An arginine on a β-strand, just past a short loop and followed by a lysine and a glutamate, marked the site on this target, a cupredoxin domain-containing protein from Silvimonas. The binder was an antibody Fv.

Target sequence: MRKHLLALALASAALTATAWAEEPYEIKIEFKDGKASPTELVVPTGKKIRVVVSNTGSQAVEFESTQLRKEKVLGPGVTSSVILAPLSAGEYTWFDDFHQTTAKGKIIAK

Starting Fv: VH: QVQLQQPGTDLVKPGASVKLSCKASGYNVLIRAIHWVKQRPGQGLEWIGNILPENGDTNQNEKFKNKATLTVDKSSSTAYMHLSSLTSEDSAVYYCAIGLPRTLYWGQGTTLTVSS VL: DIVMTQSQKFMSTSVGDRVSVTCKASQNIDDYVAWYQQKPGQSPKALIYSASSRYSGVPDRFTGSGSGTDFTLTISDVQSEDLTEYFCEQSFSPKATFGGGTKLEIK

The two are predicted to dock like this:
């Protein structure tokens, strides 16, 4: 009887330990047929950032930033993510490399 | 084809200032960040900062915020780095580079000598 | 800051040998590692990007491997022109950092 109670307590402790993992700050960018929304996103400094990028259009998309040093190619209907290291305060531009002048924006870390 | 042009050498006196240039030419150079990197003999490479020619926005290494000022002339696609209050520790090769997502594409570098 | 460590500053090798240059990141940087060759008096030239992808025009004897924190540049069949300096770069952060470099020398 007591051995089964100890096993349950140890299992509960292990589960609660995994619940304390650090969560990145999440933002989302939608690309659709040469457009991007939103075009400005504010993030905190000092935290990992998950950028969820979605292509809801019918053409290929390449999320790219030369300031963030990141890229991700997205086929039509694909959603993926890009992980950013914690950012210093500043502005970081991004664009769809296939629609550089119309599908672009910035991430603002403050 | 992207190209970066930097003067080969510059010789300056201690306490002076200098403005180093980096002319970018080729496809899409305005939307690509220009990075600056310092290399001293026998020392590693140090990232100084970058500037986006399209809008003049900068990100800088805190170590260099009181030493280096980054600017750009958008019409000529020329980035500049102003170094102030020069000492012998500022003698180095200074590279500009295009910051690609996965690599840097380097200019030829300017060798700066600060002679006492 | 993300620290990139190349523990060997100098490595002795011979033409025709296989040599491996190592680079360790202070944190997980996925595959955001580039390897550069730098000859005396010249600017760095990219060899490898994304930890293992060879840059256009780079000979097949250069290979990159690793992910996360431990990365390796391997040169098979070393040539005399390969006896120079190699360094890694992380691009996981906008603040690029570089390994201290490894010089390959004749044994």
């Amino acid at each position: 009887m007591r051995k089964h109670l100890l096993a349950l307590a140890l299992a509960s402790a292990a589960l609660t330990a995994t619940a304390w993992a650090e969560e990145p700050y999440e933002i989302k960018i939608e690309f659709k047929d040469g457009k991007a929304s939103p075009t400005e996103l504010v993030v905190p400094t000092g935290k990992k950032i998950r950028v969820v990028v979605s292509n809801t259009g019918s053409q290929a998309v390449e999320f790219e930033s030369t300031q963030l040093r990141k890229e991700k190619v997205l086929g039509p209907g694909v959603t993926s993510s890009v992980i950013l290291a914690p950012l210093s305060a500043g502005e970081y531009t991004w664009f769809d490399d296939f629609h550089q002048t119309t599908a672009k924006g910035k991430i603002i870390a403050k | 084809q992207v190209q970066l042009q930097q003067p080969g050498t510059d010789l300056v006196k201690p306490g002076a200032s200098v403005k180093l240039s980096c002319k970018a030419s080729g496809y899409n150079v305005l939307i690509r960040a220009i990075h600056w990197v310092k290399q001293r003999p026998g020392q590693g490479l140090e990232w100084i900062g970058n500037i986006l020619p399209e809008n003049g926005d900068t990100n800088q290494n805190e170590k260099f915020k009181n030493k280096a000022t980054l600017t750009v002339d958008k019409s000529s696609s020329t980035a500049y780095m102003h170094l102030s209050s020069l000492t012998s520790e500022d003698s180095a090769v200074y590279y500009c580079a295009i910051g690609l997502p996965r690599t840097l594409y380097w200019g030829q570098g300017t060798t700066l000598t600060v002679s006492s | 800051d993300i620290v990139m460590t190349q523990s060997q500053k100098f490595m002795s090798t011979s033409v025709g040998d296989r040599v491996s240059v190592t680079c360790k990141a202070s944190q997980n940087i996925d595959d955001y590692v580039a390897w550069y060759q730098q000859k005396p008096g010249q600017s760095p030239k990219a060899l490898i990007y994304s930890a293992s992808s060879r840059y256009s025009g780079v000979p097949d004897r250069f290979t990159g491997s690793g992910s996360g924190t431990d990365f390796t540049l391997t040169i098979s069949d070393v040539q005399s022109e390969d006896l120079t300096e190699y360094f890694c770069e992380q691009s996981f952060s906008p603040k690029a950092t570089f390994g201290g470099g490894t010089k390959l020398e004749i044994k």

Residues are numbered sequentially along each chain, not by an antibody convention. Binder residues carry the label VH or VL, and unlabelled residues belong to the target. All structures and binding effects were computed from models, not measured.

The arginine, R69, faced both CDR-H3 and CDR-L3, while CDR-H1 lay against T66 and Q67 in the preceding loop. Each round was compared with the baseline, the best design up to that point.

Round 1 combined VH L100F with VL E89L. The backbone of VH L100 had hydrogen-bonded to R69, and VL E89 had formed a salt bridge with it. The predicted effect on binding was a severe impairment. The variant could not be placed reliably on the target. Leucine cannot neutralize an enclosed arginine, a plausible cause, although the bulkier phenylalanine may also have contributed.

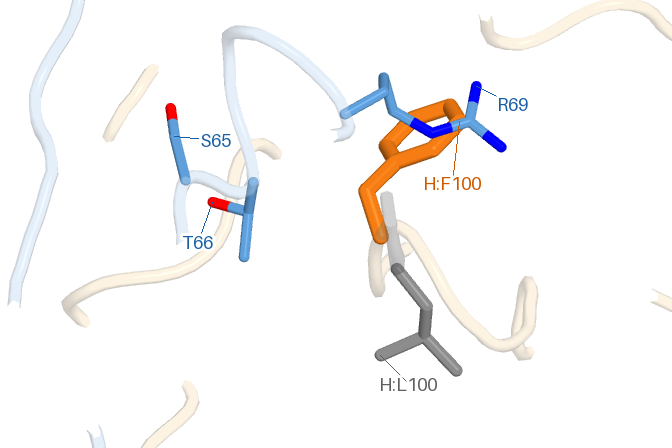
VH L100F is laid onto the earlier pose near S65, T66 and R69, with the old side chain gray, the new one orange and target residues blue. Each close-up shows one of several predicted models, with close polar atoms joined by dashes; only those that persist from model to model count as bonds in the text.

Round 2 paired VH R32K with VL F92T. VH R32 had bridged to E64 and rested on T66, while VL F92 had touched A85 and bonded to K70 through its backbone. With these mutations, the Fv became a much weaker binder in the prediction. No dependable pose emerged. Lysine has less reach than arginine and threonine covers less surface than phenylalanine, so either could have loosened the fit.

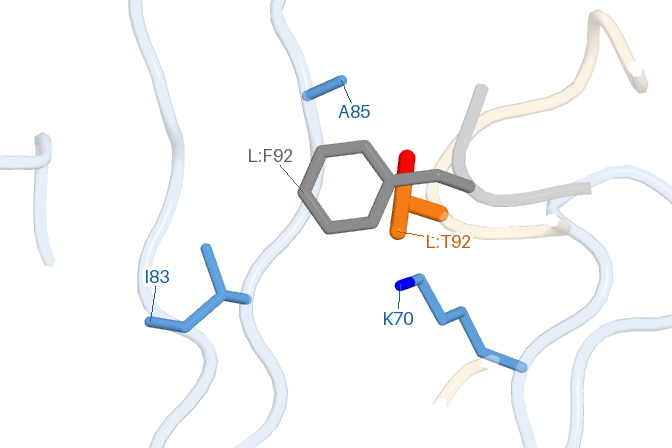
VL F92T is shown with K70, I83 and A85.

Round 3 joined VH R32K to VL A96V, replacing the partner of E64 and an alanine that only grazed R69. The pair was a predicted loss for binding. VL V96 packed against R69 and VH K32 stayed on T66, but the salt bridge to E64 vanished, as did that between VH E54 and K104. Keeping the positive charge was apparently not enough to keep arginine's interaction.

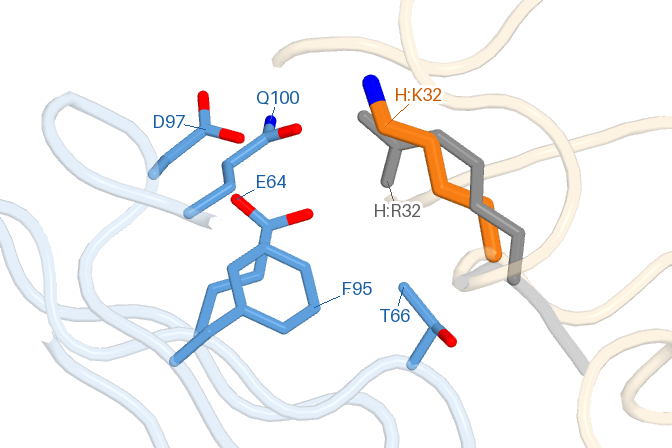
VH R32K is shown with E64, T66, F95, D97 and Q100.

Round 4 introduced VH R32F and VL E89D, changing the residues that had formed salt bridges with E64 and R69, respectively. Predicted affinity fell steeply. The model found no convincing arrangement of the complex. Aspartate is one methylene shorter than glutamate and may have fallen short of R69, but the simultaneous loss of the VH arginine left the cause uncertain.

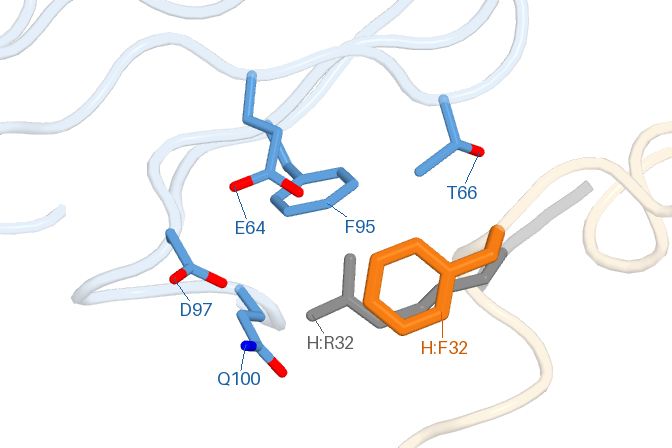
VH R32F is laid onto the earlier pose near E64, T66, F95, D97 and Q100.

Round 5 tested VH E54Y with VL S93N. The glutamate had paired with K104, and the serine had brushed A85. The mutations appeared to leave computed affinity far lower. VL N93 packed on A85, but VH Y54 scarcely reached K104, and VL P94 lost contact with Y92. The missing charge pair may have mattered, though these modest changes hardly explained so large a drop.

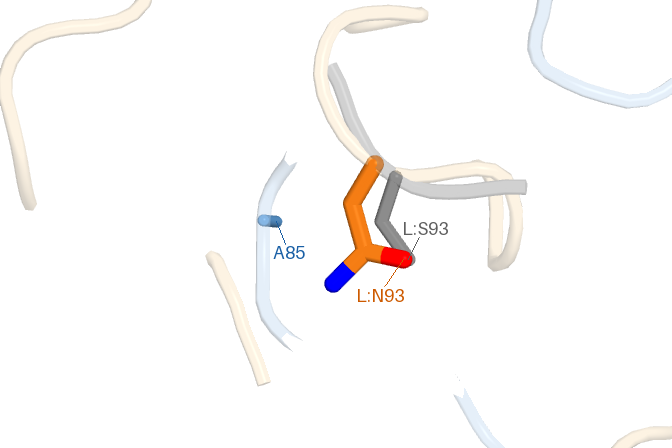
VL S93N is shown beside A85.

Round 6 made VH R32N/L52S. The arginine had engaged E64 and T66, and the leucine, in CDR-H2, had lain against Q67 and T93. Modelled binding was greatly weakened. No trustworthy pose remained. Two large side chains had become small polar ones, which probably removed too much contact surface around the target loop.

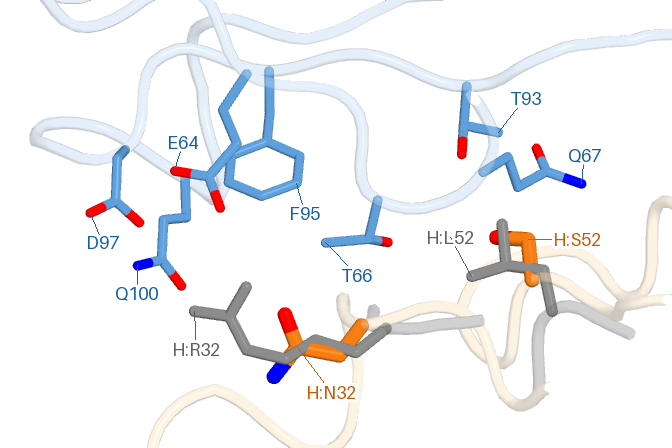
VH R32N/L52S is shown with target residues including E64, T66, Q67 and T93.

Round 7 made VH R32Y/D57L. Besides the arginine bridging to E64, this replaced a CDR-H2 aspartate that sat close to the like-charged E91. The result was a probable improvement in predicted binding. VH Y32 packed on T66 without a salt bridge, and VH L57 packed on E91. Relief of charge repulsion was a likely benefit, and the ring may have covered T66 well, although neither mutation was tested alone. This variant became the baseline.

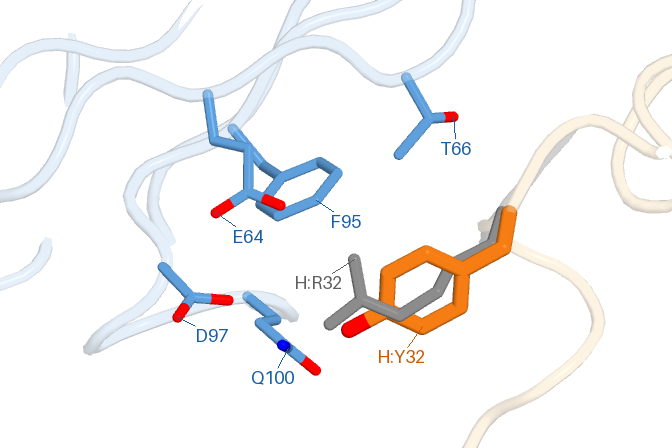
VH R32Y is shown with E64, T66, F95, D97 and Q100.

Round 8 tried VH Y32Q/N55S. The tyrosine had rested on T66, and the asparagine had only skimmed T93. The Fv became a far weaker binder in the model. VH Q32 still touched T66, and VH S55 made no lasting contact. Backbone hydrogen bonds disappeared between VH I31 and T66, and between both VH L100 and VH T103 and R69, suggesting that the replaced residues had helped seat the loops.

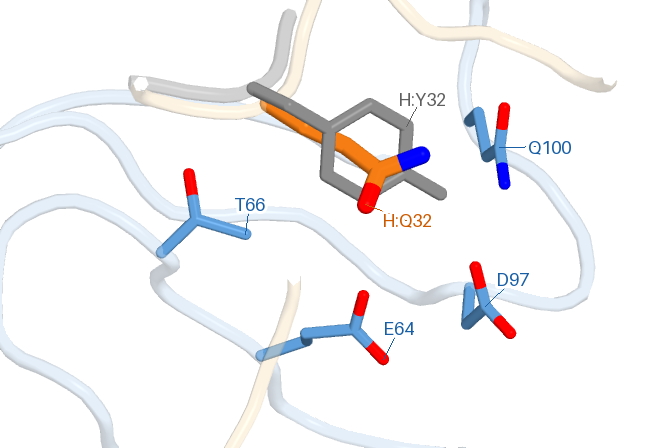
VH Y32Q is shown with E64, T66, D97 and Q100.

Round 9 combined VH L104F with VL P94V. The leucine had packed on R69, and the proline on L68 and L87. Together they were a predicted gain for binding. VH F104 remained against R69, while VL V94 kept only L68. An aromatic ring can interact favorably with arginine's flat, charged end, which might account for the gain, but the contacts alone did not explain it. Both mutations were carried forward.

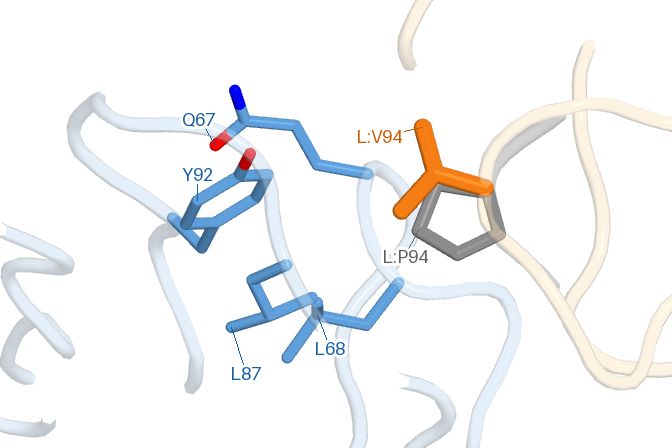
VL P94V is shown with Q67, L68, L87 and Y92.

Round 10 introduced VH A33P/G99D. The alanine's backbone had hydrogen-bonded to T66, which the glycine barely reached. Predicted affinity held about level. VH P33 packed on T66 and Q67, and VH D99 formed a salt bridge with R69. However, the hydrogen bonds from VH L100 to R69 and from VH N28 to Q100 were lost. Gains and losses may have cancelled, and the baseline stayed unchanged.

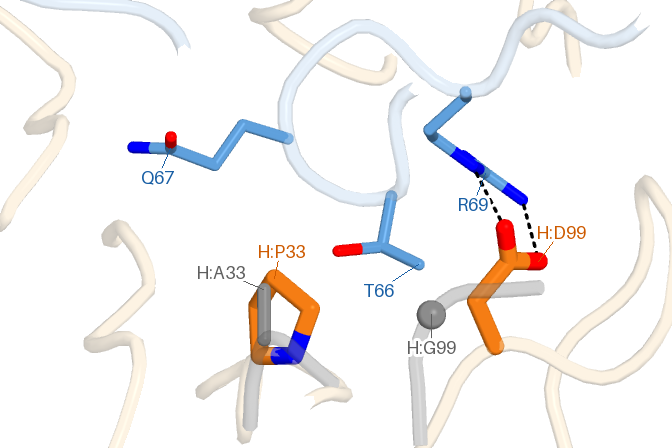
VH A33P/G99D is shown with T66, Q67 and R69.

Round 11 paired VH G99D, at the glycine near T66, with VL Y55A, at a CDR-L2 tyrosine that had no persistent target contact. This seemed to leave modelled affinity lower. VL A55 also stayed clear of the target. VH D99 again bridged to R69, but both VH L100 and VH T103 lost their backbone bonds to it. Replacing the flexible glycine may have distorted CDR-H3 at a cost the added charge pair could not repay.

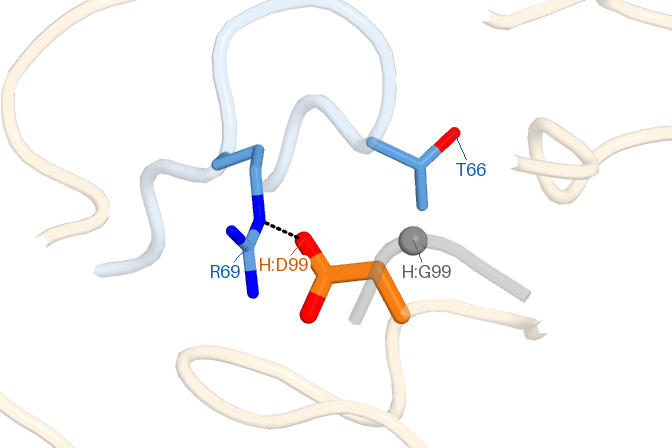
VH G99D is shown with T66 and R69.

Round 12 tested VH L100A with VL F92Q. The leucine's backbone had bonded to R69, while the phenylalanine had bonded through its backbone to K70 and covered I83 and A85. Predicted binding was essentially unchanged. VH A100 touched E64 instead, and VL Q92 traded the hydrophobic contacts for a further hydrogen bond to K70. New bonds from VH Y32 to Q100 and VH H35 to T66 perhaps offset the backbone bonds lost at R69. Neither mutation was kept.

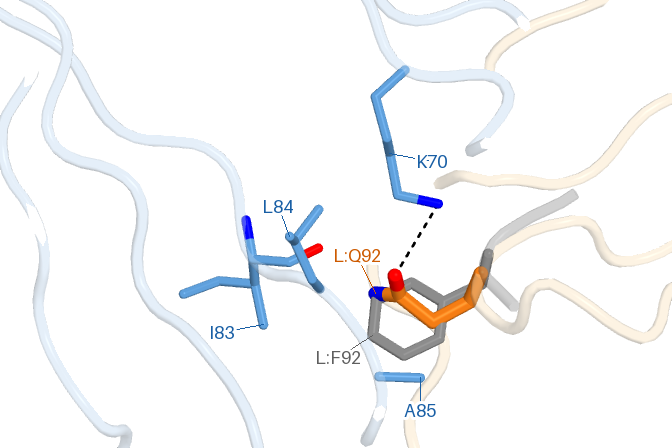
VL F92Q is shown with K70, I83, L84 and A85.

Round 13 made VH T103Y/F104E. Both old residues had held R69, the threonine by its backbone and the phenylalanine by packing. The prediction was a severe impairment of binding. The complex had no credible pose. Although glutamate complements arginine in charge, losing the ring while enlarging its neighbor probably disrupted the pocket around R69.

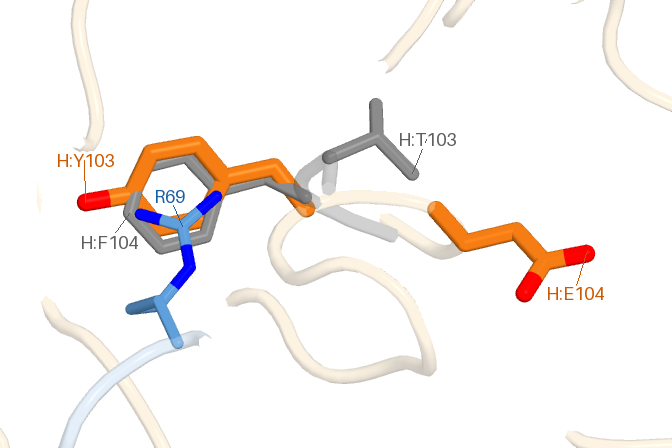
VH T103Y/F104E is laid onto the earlier pose near R69.

Round 14 joined VH A33P to VL Y55A, replacing the alanine bonded to T66 and the tyrosine that lacked a steady contact. The Fv became a tighter binder in the prediction. VH P33 packed on T66 and Q67, VL A55 remained out of contact, and the bond from VH N28 to Q100 was lost. Comparison with rounds 10 and 11 suggested that the proline helped, perhaps by fitting the target loop and stiffening CDR-H1, and that VH G99D had been a burden. An indirect benefit from VL Y55A remained possible, and both mutations entered the baseline.

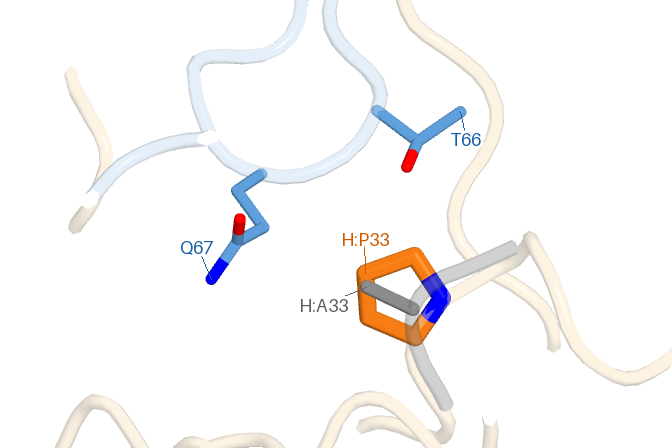
VH A33P is shown with T66 and Q67.

Round 15 tried VH N59P/R102S. The asparagine had by then only lightly touched Q67 and Y92, whereas the arginine formed a salt bridge with E71. The pair was a loss for computed binding. VH P59 had no stable contact, and VH S102 made a hydrogen bond to E71. That neutral bond was probably a poor substitute for the charge pair, though proline may also have strained CDR-H2.

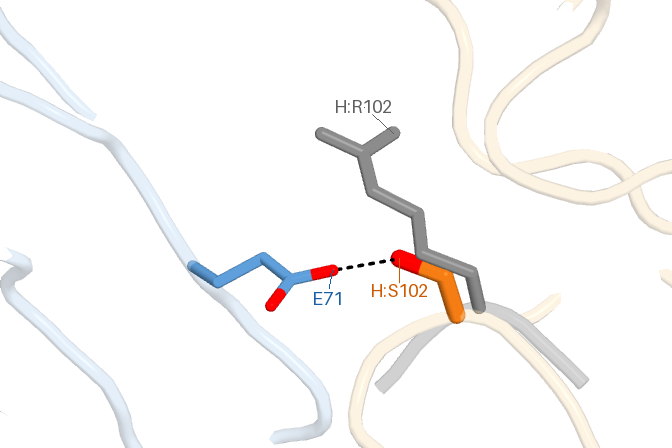
VH R102S is shown beside E71.

Round 16 combined VH F104P with VL S91H, at two positions that had packed on R69. Predicted affinity fell. VL H91 kept that contact, and CDR-L3 gained backbone bonds to R69 and K70. However, VH P104 lost touch with the target, VH L100 lost its bond to R69, and VH P101 left E64 and K70. The new VL contacts apparently could not compensate for a loosened CDR-H3.

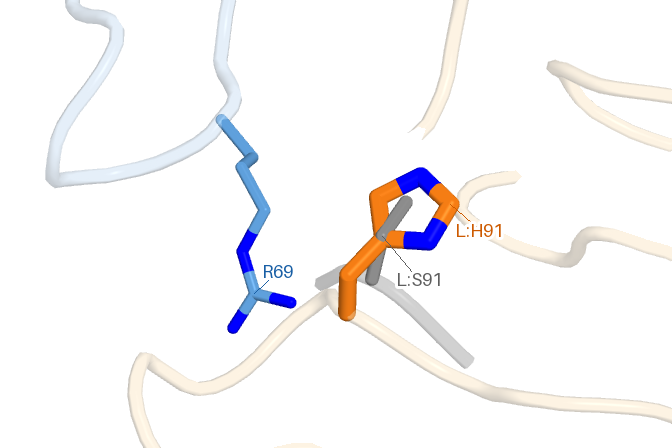
VL S91H is shown beside R69.

The best design was therefore that of round 14, carrying VH R32Y/A33P/D57L/L104F and VL Y55A/P94V. Its interface was modelled with confidence, and its predicted binding was far better than that of the starting Fv.

Final Fv: VH: QVQLQQPGTDLVKPGASVKLSCKASGYNVLIYPIHWVKQRPGQGLEWIGNILPENGLTNQNEKFKNKATLTVDKSSSTAYMHLSSLTSEDSAVYYCAIGLPRTFYWGQGTTLTVSS VL: DIVMTQSQKFMSTSVGDRVSVTCKASQNIDDYVAWYQQKPGQSPKALIYSASSRASGVPDRFTGSGSGTDFTLTISDVQSEDLTEYFCEQSFSVKATFGGGTKLEIK

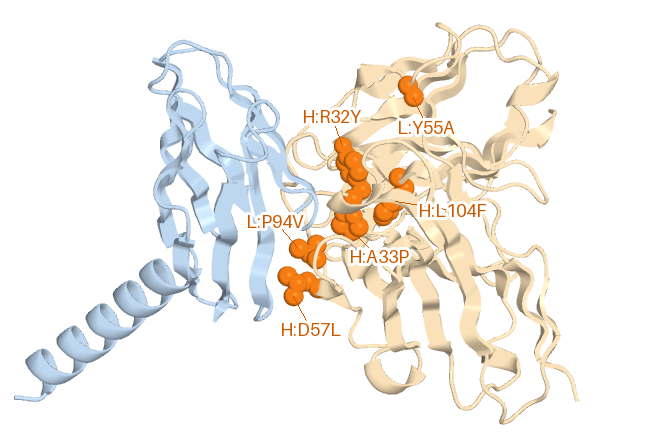
The whole final complex is shown with the target pale blue, the binder pale orange and the side chains that differ from the start as orange spheres.

The predictions favored a binder built around R69, with glutamate at VL 89 to pair with its charge, phenylalanine at VH 104 and serine at VL 91 against its side chain, and the backbone of VH L100 and VH T103 supplying hydrogen bonds. Nearby, they favored VH P101 across E64 and R69 to E71, arginine at VH 102 opposite E71, and a backbone bond from VL 92 to K70, where either phenylalanine or glutamine appeared workable. The T66 and Q67 loop was best matched by tyrosine at VH 32 and proline at VH 33, supported by VH L52. At the edges, the preferred design placed leucine at VH 57 against E91 and valine at VL 94 against L68.

The predictions argued against an acid facing E91, against shortening or neutralizing VL E89, and against removing the ring at VH 104 or adding charge near R69 at the expense of the CDR-H3 backbone bonds. Because every mutation was tested with a partner, these preferences were inferences from combinations.